The starting design is a helical minibinder aimed at a helix-turn-helix transcriptional regulator from Priestia megaterium. It lays its third helix along a helix near the target's C-terminus, with its second and fourth helices on the flanks.

Target sequence: MSSNRKFDHTLIPHIRRARNLNQEEFAAKCGLSRSTLARIETGDIELSDLYYSKINDGLRRIRFSTDFELEAIKKMQTYRQRLGYSK

Starting binder: SKLKKLKKLLKKIKKFYKKIFKKKKLSAEEVAKKLKEKIAKEAGGDFSEEEQEFLMLYFFFAGLRGEENPDLDEAVKEFQQIFGQ

The predicted pose of the binder on its target:
Amino acid sequence: MSSNRKFDHTLIPHIRRARNLNQEEFAAKCGLSRSTLARIETGDIELSDLYYSKINDGLRRIRFSTDFELEAIKKMQTYRQRLGYSK
Amino acid sequence: SKLKKLKKLLKKIKKFYKKIFKKKKLSAEEVAKKLKEKIAKEAGGDFSEEEQEFLMLYFFFAGLRGEENPDLDEAVKEFQQIFGQ
Repeated sequence: MSSNRKFDHTLIPHIRRARNLNQEEFAAKCGLSRSTLARIETGDIELSDLYYSKINDGLRRIRFSTDFELEAIKKMQTYRQRLGYSK
Repeated sequence: SKLKKLKKLLKKIKKFYKKIFKKKKLSAEEVAKKLKEKIAKEAGGDFSEEEQEFLMLYFFFAGLRGEENPDLDEAVKEFQQIFGQ
């Protein structure tokens, strides 16, 4: 289990949506079926080291900047959760 | 009123956004930097750093999605939900 992970399963939908990719499109980039990706996103399947590696392969194929774009996603999620989701 | 100032600022940011959106040669990092600089200049002292960052991110993600005409009414709605009135 890697303690160096940049994201958990809850960020995956936000990552793919930032690039206008639905589950089917992103799963293809990751070498996963759409249903497997969907279950990972909801937490129904554990985000294992194998699946994390496959998702990072998908991110590399779409040239996603993990350091910059991921931080932007996290910041925007923080703002959007401040009022609407905690109430 | 802060709402009037917000609507004016959003119009200025959208105008600038359309200019950089058409240039298409900028990296995501360069787009974010240019948006941040423009917003800081136009916001003056009327908007906090967090408010300015949210506005930058709103347009930044619109750019990543390829949206030519970001929805300013939705931007106002989200801003008010996040920061209150």

All structures and binding effects here are computed rather than measured, and they could be mistaken.

In the middle of the interface, binder Phe54, Leu57, Phe60 and Phe61 cover a largely nonpolar strip that includes target Phe68, Ala72, Ile73, Met76 and Tyr79. Around it, binder Glu50, Glu53 and Glu78 form salt bridges with target Arg82, Lys75 and Arg80, respectively. Every mutation below is in the binder.

The first candidate, K77E, likely ties on binding with the starting design. Neither lysine nor glutamate at this fourth-helix position keeps a steady contact with the target, which may be why reversing the charge matters so little. The start remains the running best.

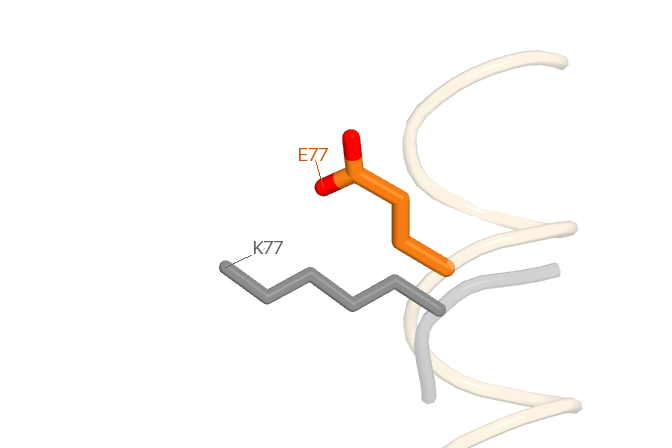
Close-up of K77E with the old side chain gray and the new one orange; target residues, blue in these views, are too distant to appear here. In every panel, a dashed line is a polar contact in that particular model; only those that persist from model to model count as bonds in the text.

Following K33N/F60M, the complex is predicted to be more stable, and both mutations carry forward. Position 33 is out of steady contact before and after. In the third helix, Phe60 lay against target Phe68 and Ala72, whereas Met60 keeps only Phe68, and binder Ala28 now reaches target Glu69. A flexible methionine may let the second helix settle closer, though the gain belongs to the pair.

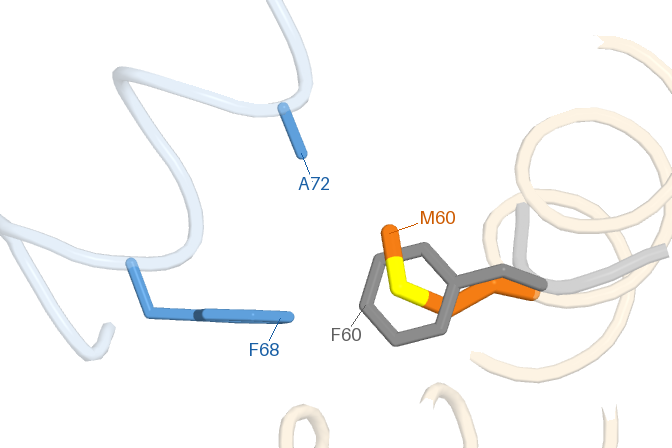
F60M with target Phe68 and Ala72.

E29D/R65M, when placed in the running best, is predicted to shift binding very unfavorably. Binder Glu29 had rested on target Phe68, and Arg65 on target Ala18. The mutations shorten one side chain and remove the other's charge, but with no reliable pose I can't say which contact suffers.

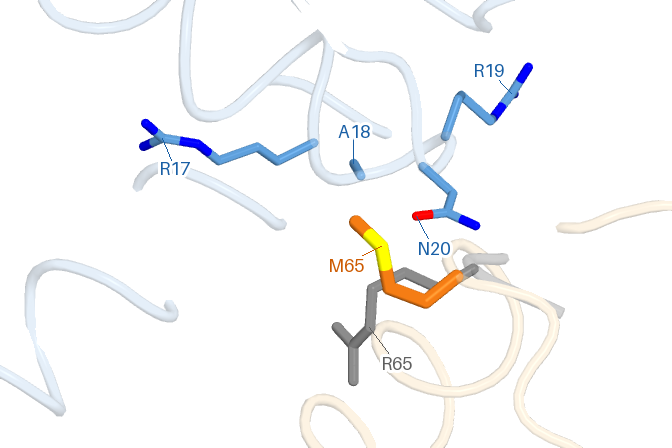
R65M, overlaid on the earlier pose, with target Arg17, Ala18, Arg19 and Asn20.

Against the running best, E29I/E78I likely loses heavily on binding. Ile29 still meets target Phe68, but Ile78 only grazes target Arg80, where glutamate made a salt bridge. Losing that charge pair is a plausible cause, although position 29 loses its charge too.

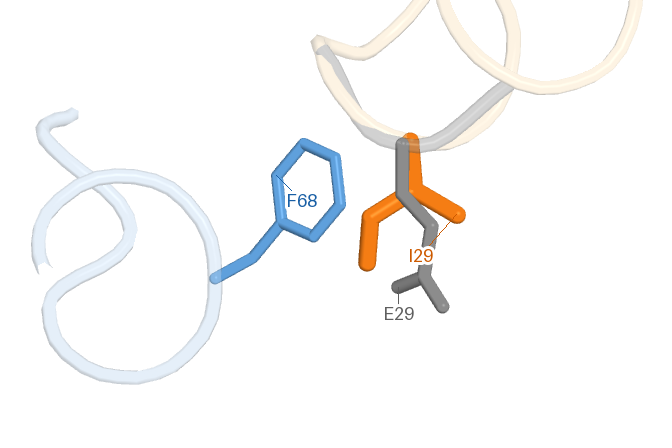
E29I with target Phe68.

Following Y58L, the modelled complex is more stable, so this becomes the running best. Tyr58, in the third helix, hardly reached target Met76, while Leu58 nestles against it. The smaller, purely nonpolar side chain seems to fit beside the methionine better than a phenol ring does.

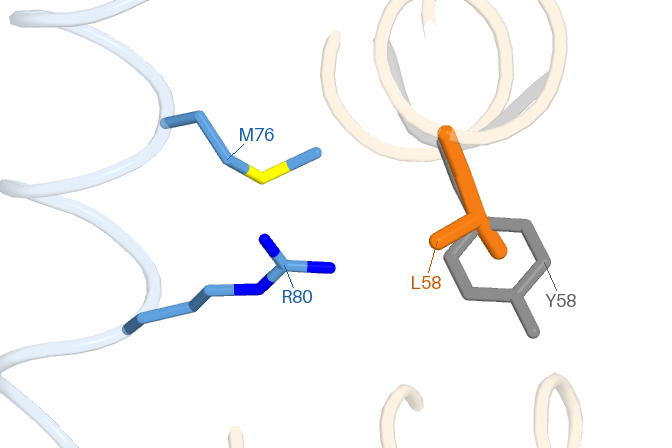
Y58L with target Met76 and Arg80.

Putting A28P/F61H/I82V into the running best shifts predicted binding sharply for the worse. Pro28 keeps alanine's contacts with target Phe68 and Glu69, and binder Leu64 picks up Glu69. However, His61 holds only target Ala72 and Met76, giving up Ala18 and Ile73, while Val82 keeps target Tyr79 but loses Arg80 and Leu83. A more polar ring and a shorter side chain probably leave the nonpolar surface poorly covered.

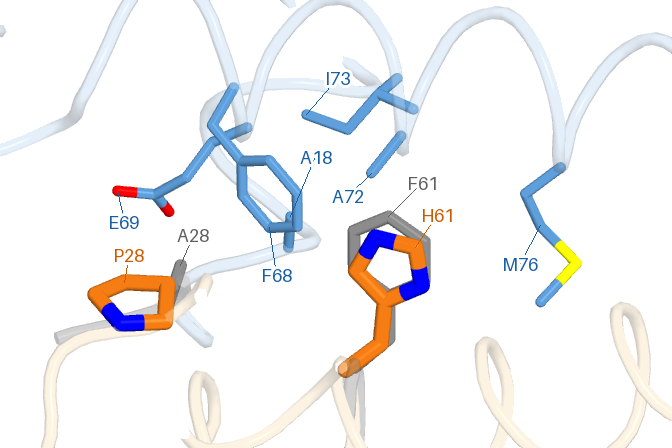
F61H and A28P with target Ala18, Phe68, Glu69, Ala72, Ile73 and Met76.

E53A/F83Y likely loses to the running best on binding by a wide margin. Glu53 made a salt bridge to target Lys75 and a hydrogen bond to target Tyr79, and alanine can make neither. Tyr83 merely brushes target Tyr79 and Arg82, where phenylalanine sat firmly on Tyr79. Binder Glu50 also loses its backbone hydrogen bond to that tyrosine, and Phe61 slips off target Met76, suggesting that the disturbance spreads along the helix.

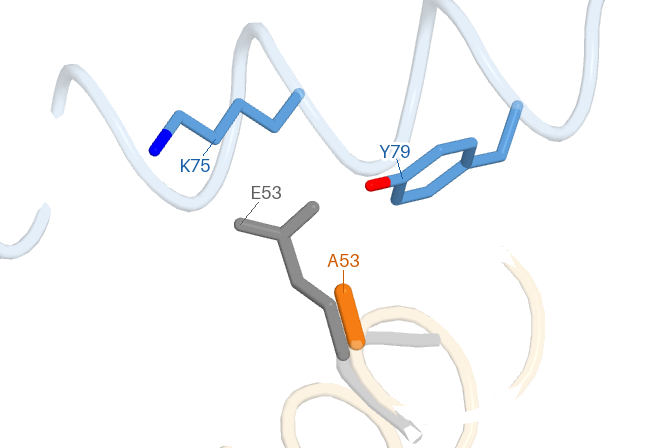
E53A with target Lys75 and Tyr79.

Following G44N, the complex is predicted to be less stable. This loop position has no steady contact with the target as either residue, so the contacts don't explain the loss.

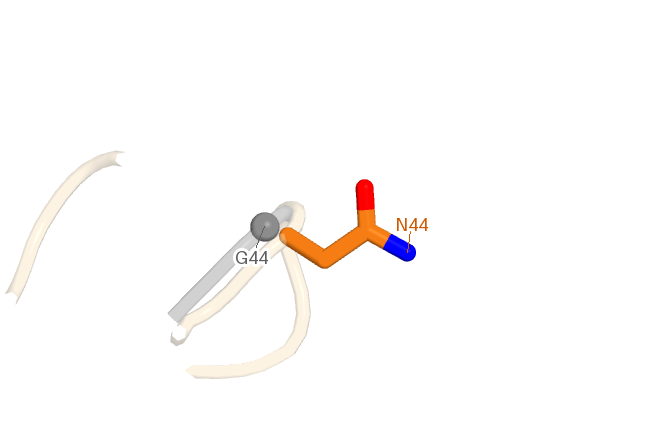
G44N, with no target residue near enough to draw.

E53F/R65M/I82L, placed in the running best, moves predicted binding strongly in the unfavorable direction, and no dependable pose emerges. Phenylalanine cannot replace Glu53's polar bonds to target Lys75 and Tyr79. Arg65, which touched target Ala18 and Asn20, and Ile82, which touched target Tyr79, Arg80 and Leu83, change too, so the blame can't be divided.

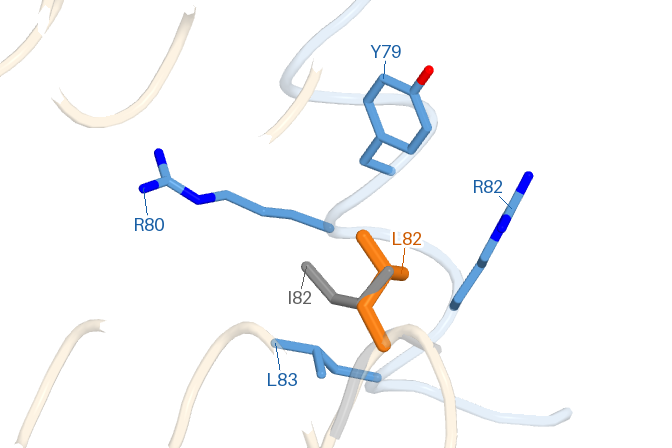
I82L, overlaid on the earlier pose, with target Tyr79, Arg80, Arg82 and Leu83.

Against the running best, A32T/R65M/E78Y likely loses badly on binding, again without a trustworthy pose. Threonine adds a branch where the small Ala32 met target Phe68, and tyrosine lacks the charge that paired Glu78 with target Arg80. Arg65 is also replaced beside target Ala18 and Asn20, and any of these changes could contribute.

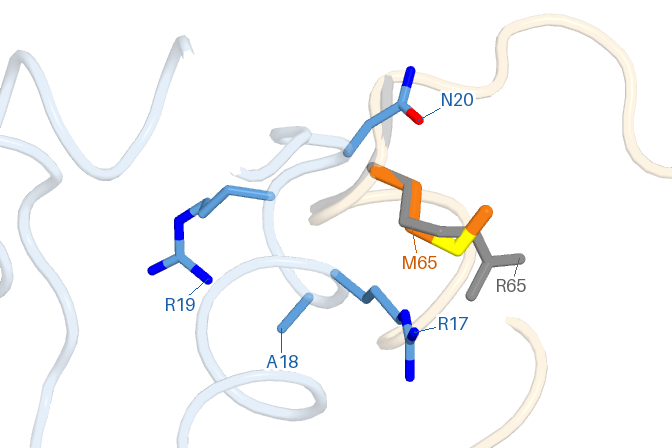
R65M, overlaid on the earlier pose, near target Arg17, Ala18, Arg19 and Asn20.

Following A28P/G44N/G63Y, the complex is predicted to be more stable, and all three mutations carry forward. Pro28 adds target Ser65 to the existing Phe68 and Glu69 contacts, and binder Glu29 gains a hydrogen bond to that serine. Positions 44 and 63 stay out of steady contact. Proline is often comfortable near the start of a helix and may help seat this one, while replacing Gly63 could steady the third helix. Neither idea is tested alone, and since G44N lost by itself, it may just be a passenger.

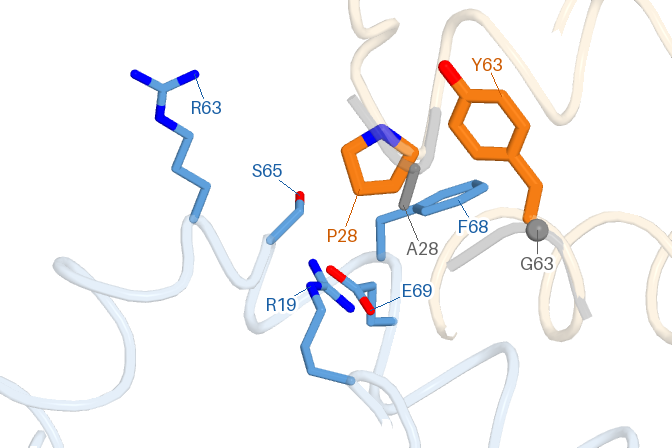
A28P and G63Y with target Arg19, Arg63, Ser65, Phe68 and Glu69.

In the new running best, P28W/E50W/G84S shifts predicted binding very unfavorably and leaves the pose unresolved. Tryptophan may be too bulky where Pro28 fitted against target Ser65, Phe68 and Glu69, and it cannot reproduce Glu50's salt bridge to target Arg82. Gly84, in the binder's tail, had no steady contact to lose.

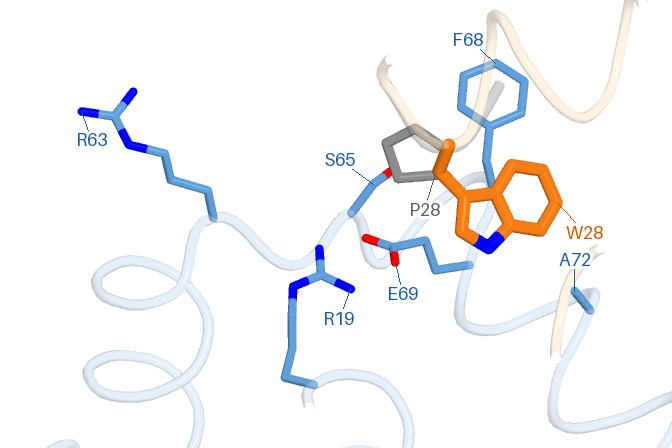
P28W with target Arg19, Arg63, Ser65, Phe68, Glu69 and Ala72.

Against the running best, F54L/I82V likely loses on binding. Leu54 still touches target Met76 and Tyr79, but Val82 again loses target Arg80, and binder Glu50 loses its backbone hydrogen bond to Tyr79. Binder Phe61 gains target Ala18, apparently too little to offset two smaller side chains around the tyrosine.

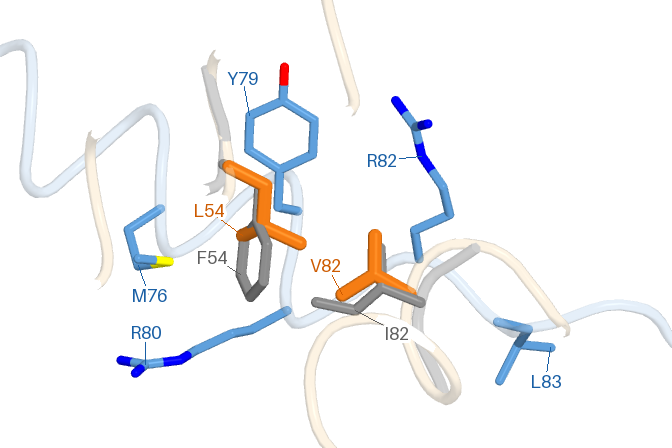
I82V and F54L with target Met76, Tyr79, Arg80, Arg82 and Leu83.

Following R65M alone, the modelled complex is far less stable. Met65 still touches target Ala18, as binder Phe61 now does, but the backbone-to-backbone hydrogen bond between position 65 and Ala18 disappears. Arginine presumably helps hold the backbone in place for that bond. This mutation may have been enough to sink the earlier candidates containing it, so they say little about their other mutations.

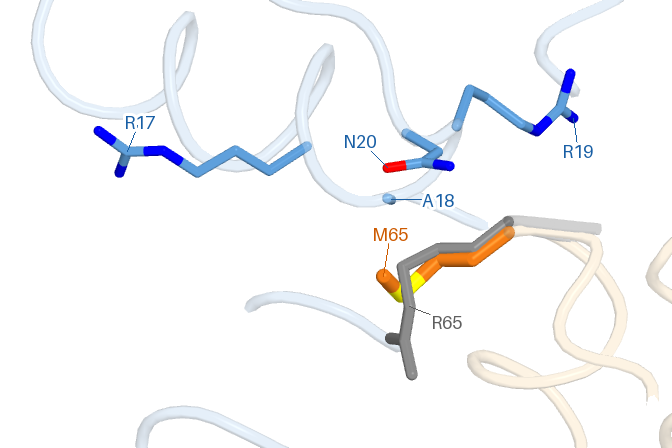
R65M with target Arg17, Ala18, Arg19 and Asn20.

R65E/I82K/G84V, added to the running best, gives a large unfavorable shift in predicted binding and no credible pose. It reverses the charge beside target Ala18 and puts a positive lysine where Ile82 lay against target Tyr79 and the positive Arg80. Either could be costly, while Gly84 had no steady contact.

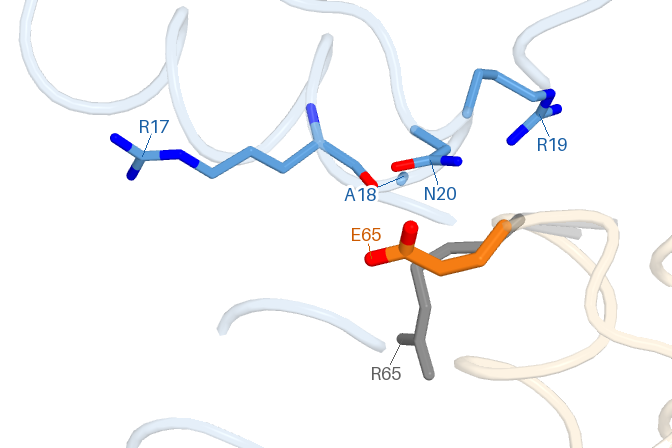
R65E, overlaid on the earlier pose, with target Arg17, Ala18, Arg19 and Asn20.

Against the running best, E29L/E53D/E78Y likely falls far behind on binding. Asp53 preserves the salt bridge to target Lys75 and the hydrogen bond to Tyr79, but no longer lies against the tyrosine. Leu29 keeps target Phe68 without bonding to Ser65, and Tyr78 lets go of target Arg80. Binder Leu58 also leaves target Met76, while Phe61 gains Ala18. The lost polar bonds on both flanks are reasonable suspects.

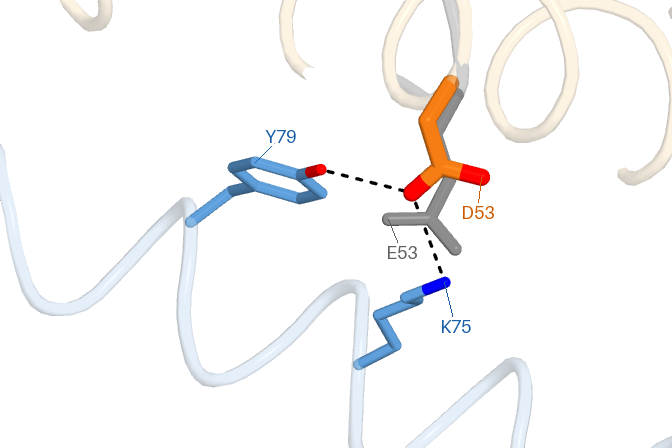
E53D with target Lys75 and Tyr79.

Following L57F/I82F, the complex is predicted to be much less stable, with no convincing pose. Leu57 sat among target Ala72, Lys75, Met76 and Tyr79, and Ile82 against target Tyr79 and Arg80. Rigid aromatic rings may not fit those spaces.

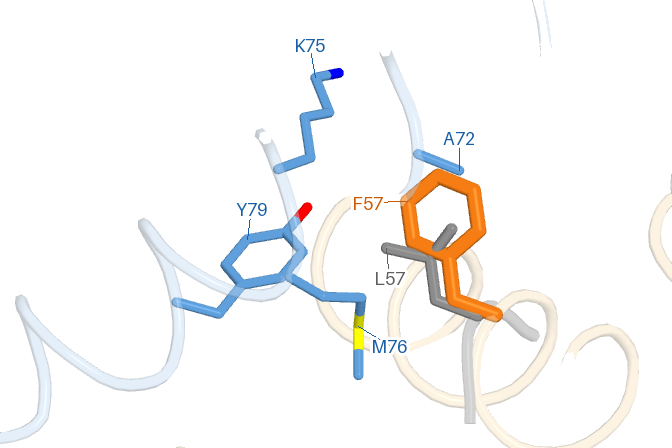
L57F with target Ala72, Lys75, Met76 and Tyr79.

L57I/I82L, when placed in the running best, shifts predicted binding steeply downward. Leu82 keeps isoleucine's contacts and adds target Leu83, but Ile57 loses target Lys75 and Tyr79. Binder Phe54 comes off Tyr79, Leu58 and Phe61 come off target Met76, and Phe61 meets target Ala18 and Glu69 instead. Neither mutation changes side-chain size, so shape seems to matter, perhaps chiefly isoleucine's branch near the backbone at position 57.

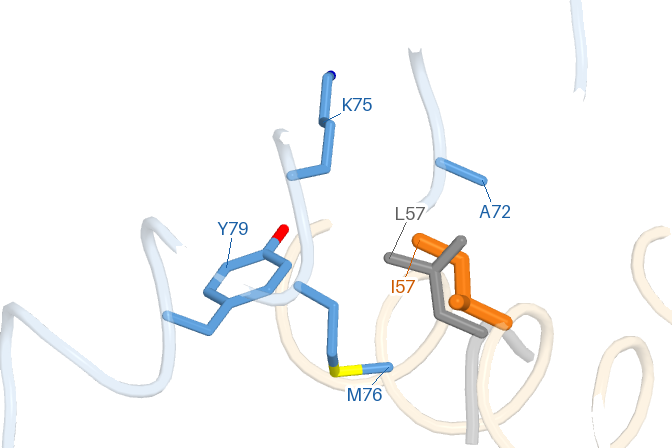
L57I with target Ala72, Lys75, Met76 and Tyr79.

Against the running best, F61N likely loses heavily on binding. Phe61 covered target Ala72, Ile73 and Met76, whereas the small, polar asparagine only skims Met76. Binder Glu29 also loses its hydrogen bond to target Ser65. Together with the histidine candidate, this suggests that the patch needs a large nonpolar side chain.

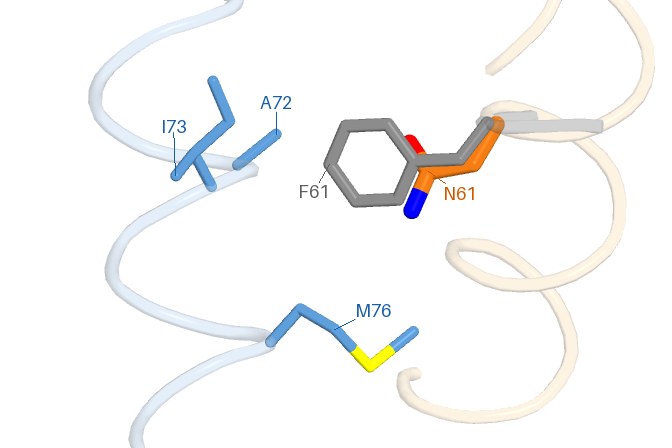
F61N with target Ala72, Ile73 and Met76.

The best design overall carries A28P/K33N/G44N/Y58L/F60M/G63Y. It is predicted to bind far better than the start, and its interface is modelled with confidence.

Final binder: SKLKKLKKLLKKIKKFYKKIFKKKKLSPEEVANKLKEKIAKEANGDFSEEEQEFLMLLFMFAYLRGEENPDLDEAVKEFQQIFGQ

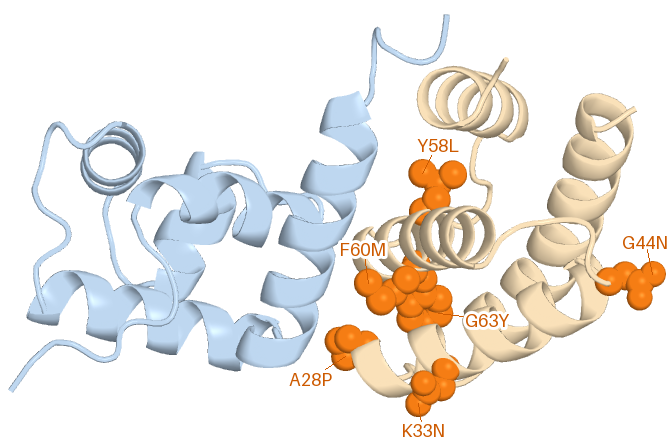
The whole final complex, with the target pale blue, the binder pale orange and the side chains that differ from the start as orange spheres.

For this target, the predictions favor a closely fitted nonpolar core. Binder Phe61 covers target Ala72, Ile73 and Met76, Leu58 adds to the Met76 contact, and Phe54, Leu57, Ile82 and Phe83 surround target Tyr79. Target Phe68 is met by the compact Pro28 and Ala32, along with Glu29 and the flexible Met60.

Around that core, they favor glutamates at binder positions 50, 53 and 78 for target Arg82, Lys75 and Arg80, Glu29 for target Ser65, and Arg65 beside target Ala18. The evidence is cleanest for Leu58, Phe61 and Arg65, where single mutations isolate the effect. On the same computed evidence, avoid polar residues at 61 and methionine at 65. More tentatively, avoid trading the interface glutamates for uncharged side chains, or changing the size or branching of Leu57 and Ile82.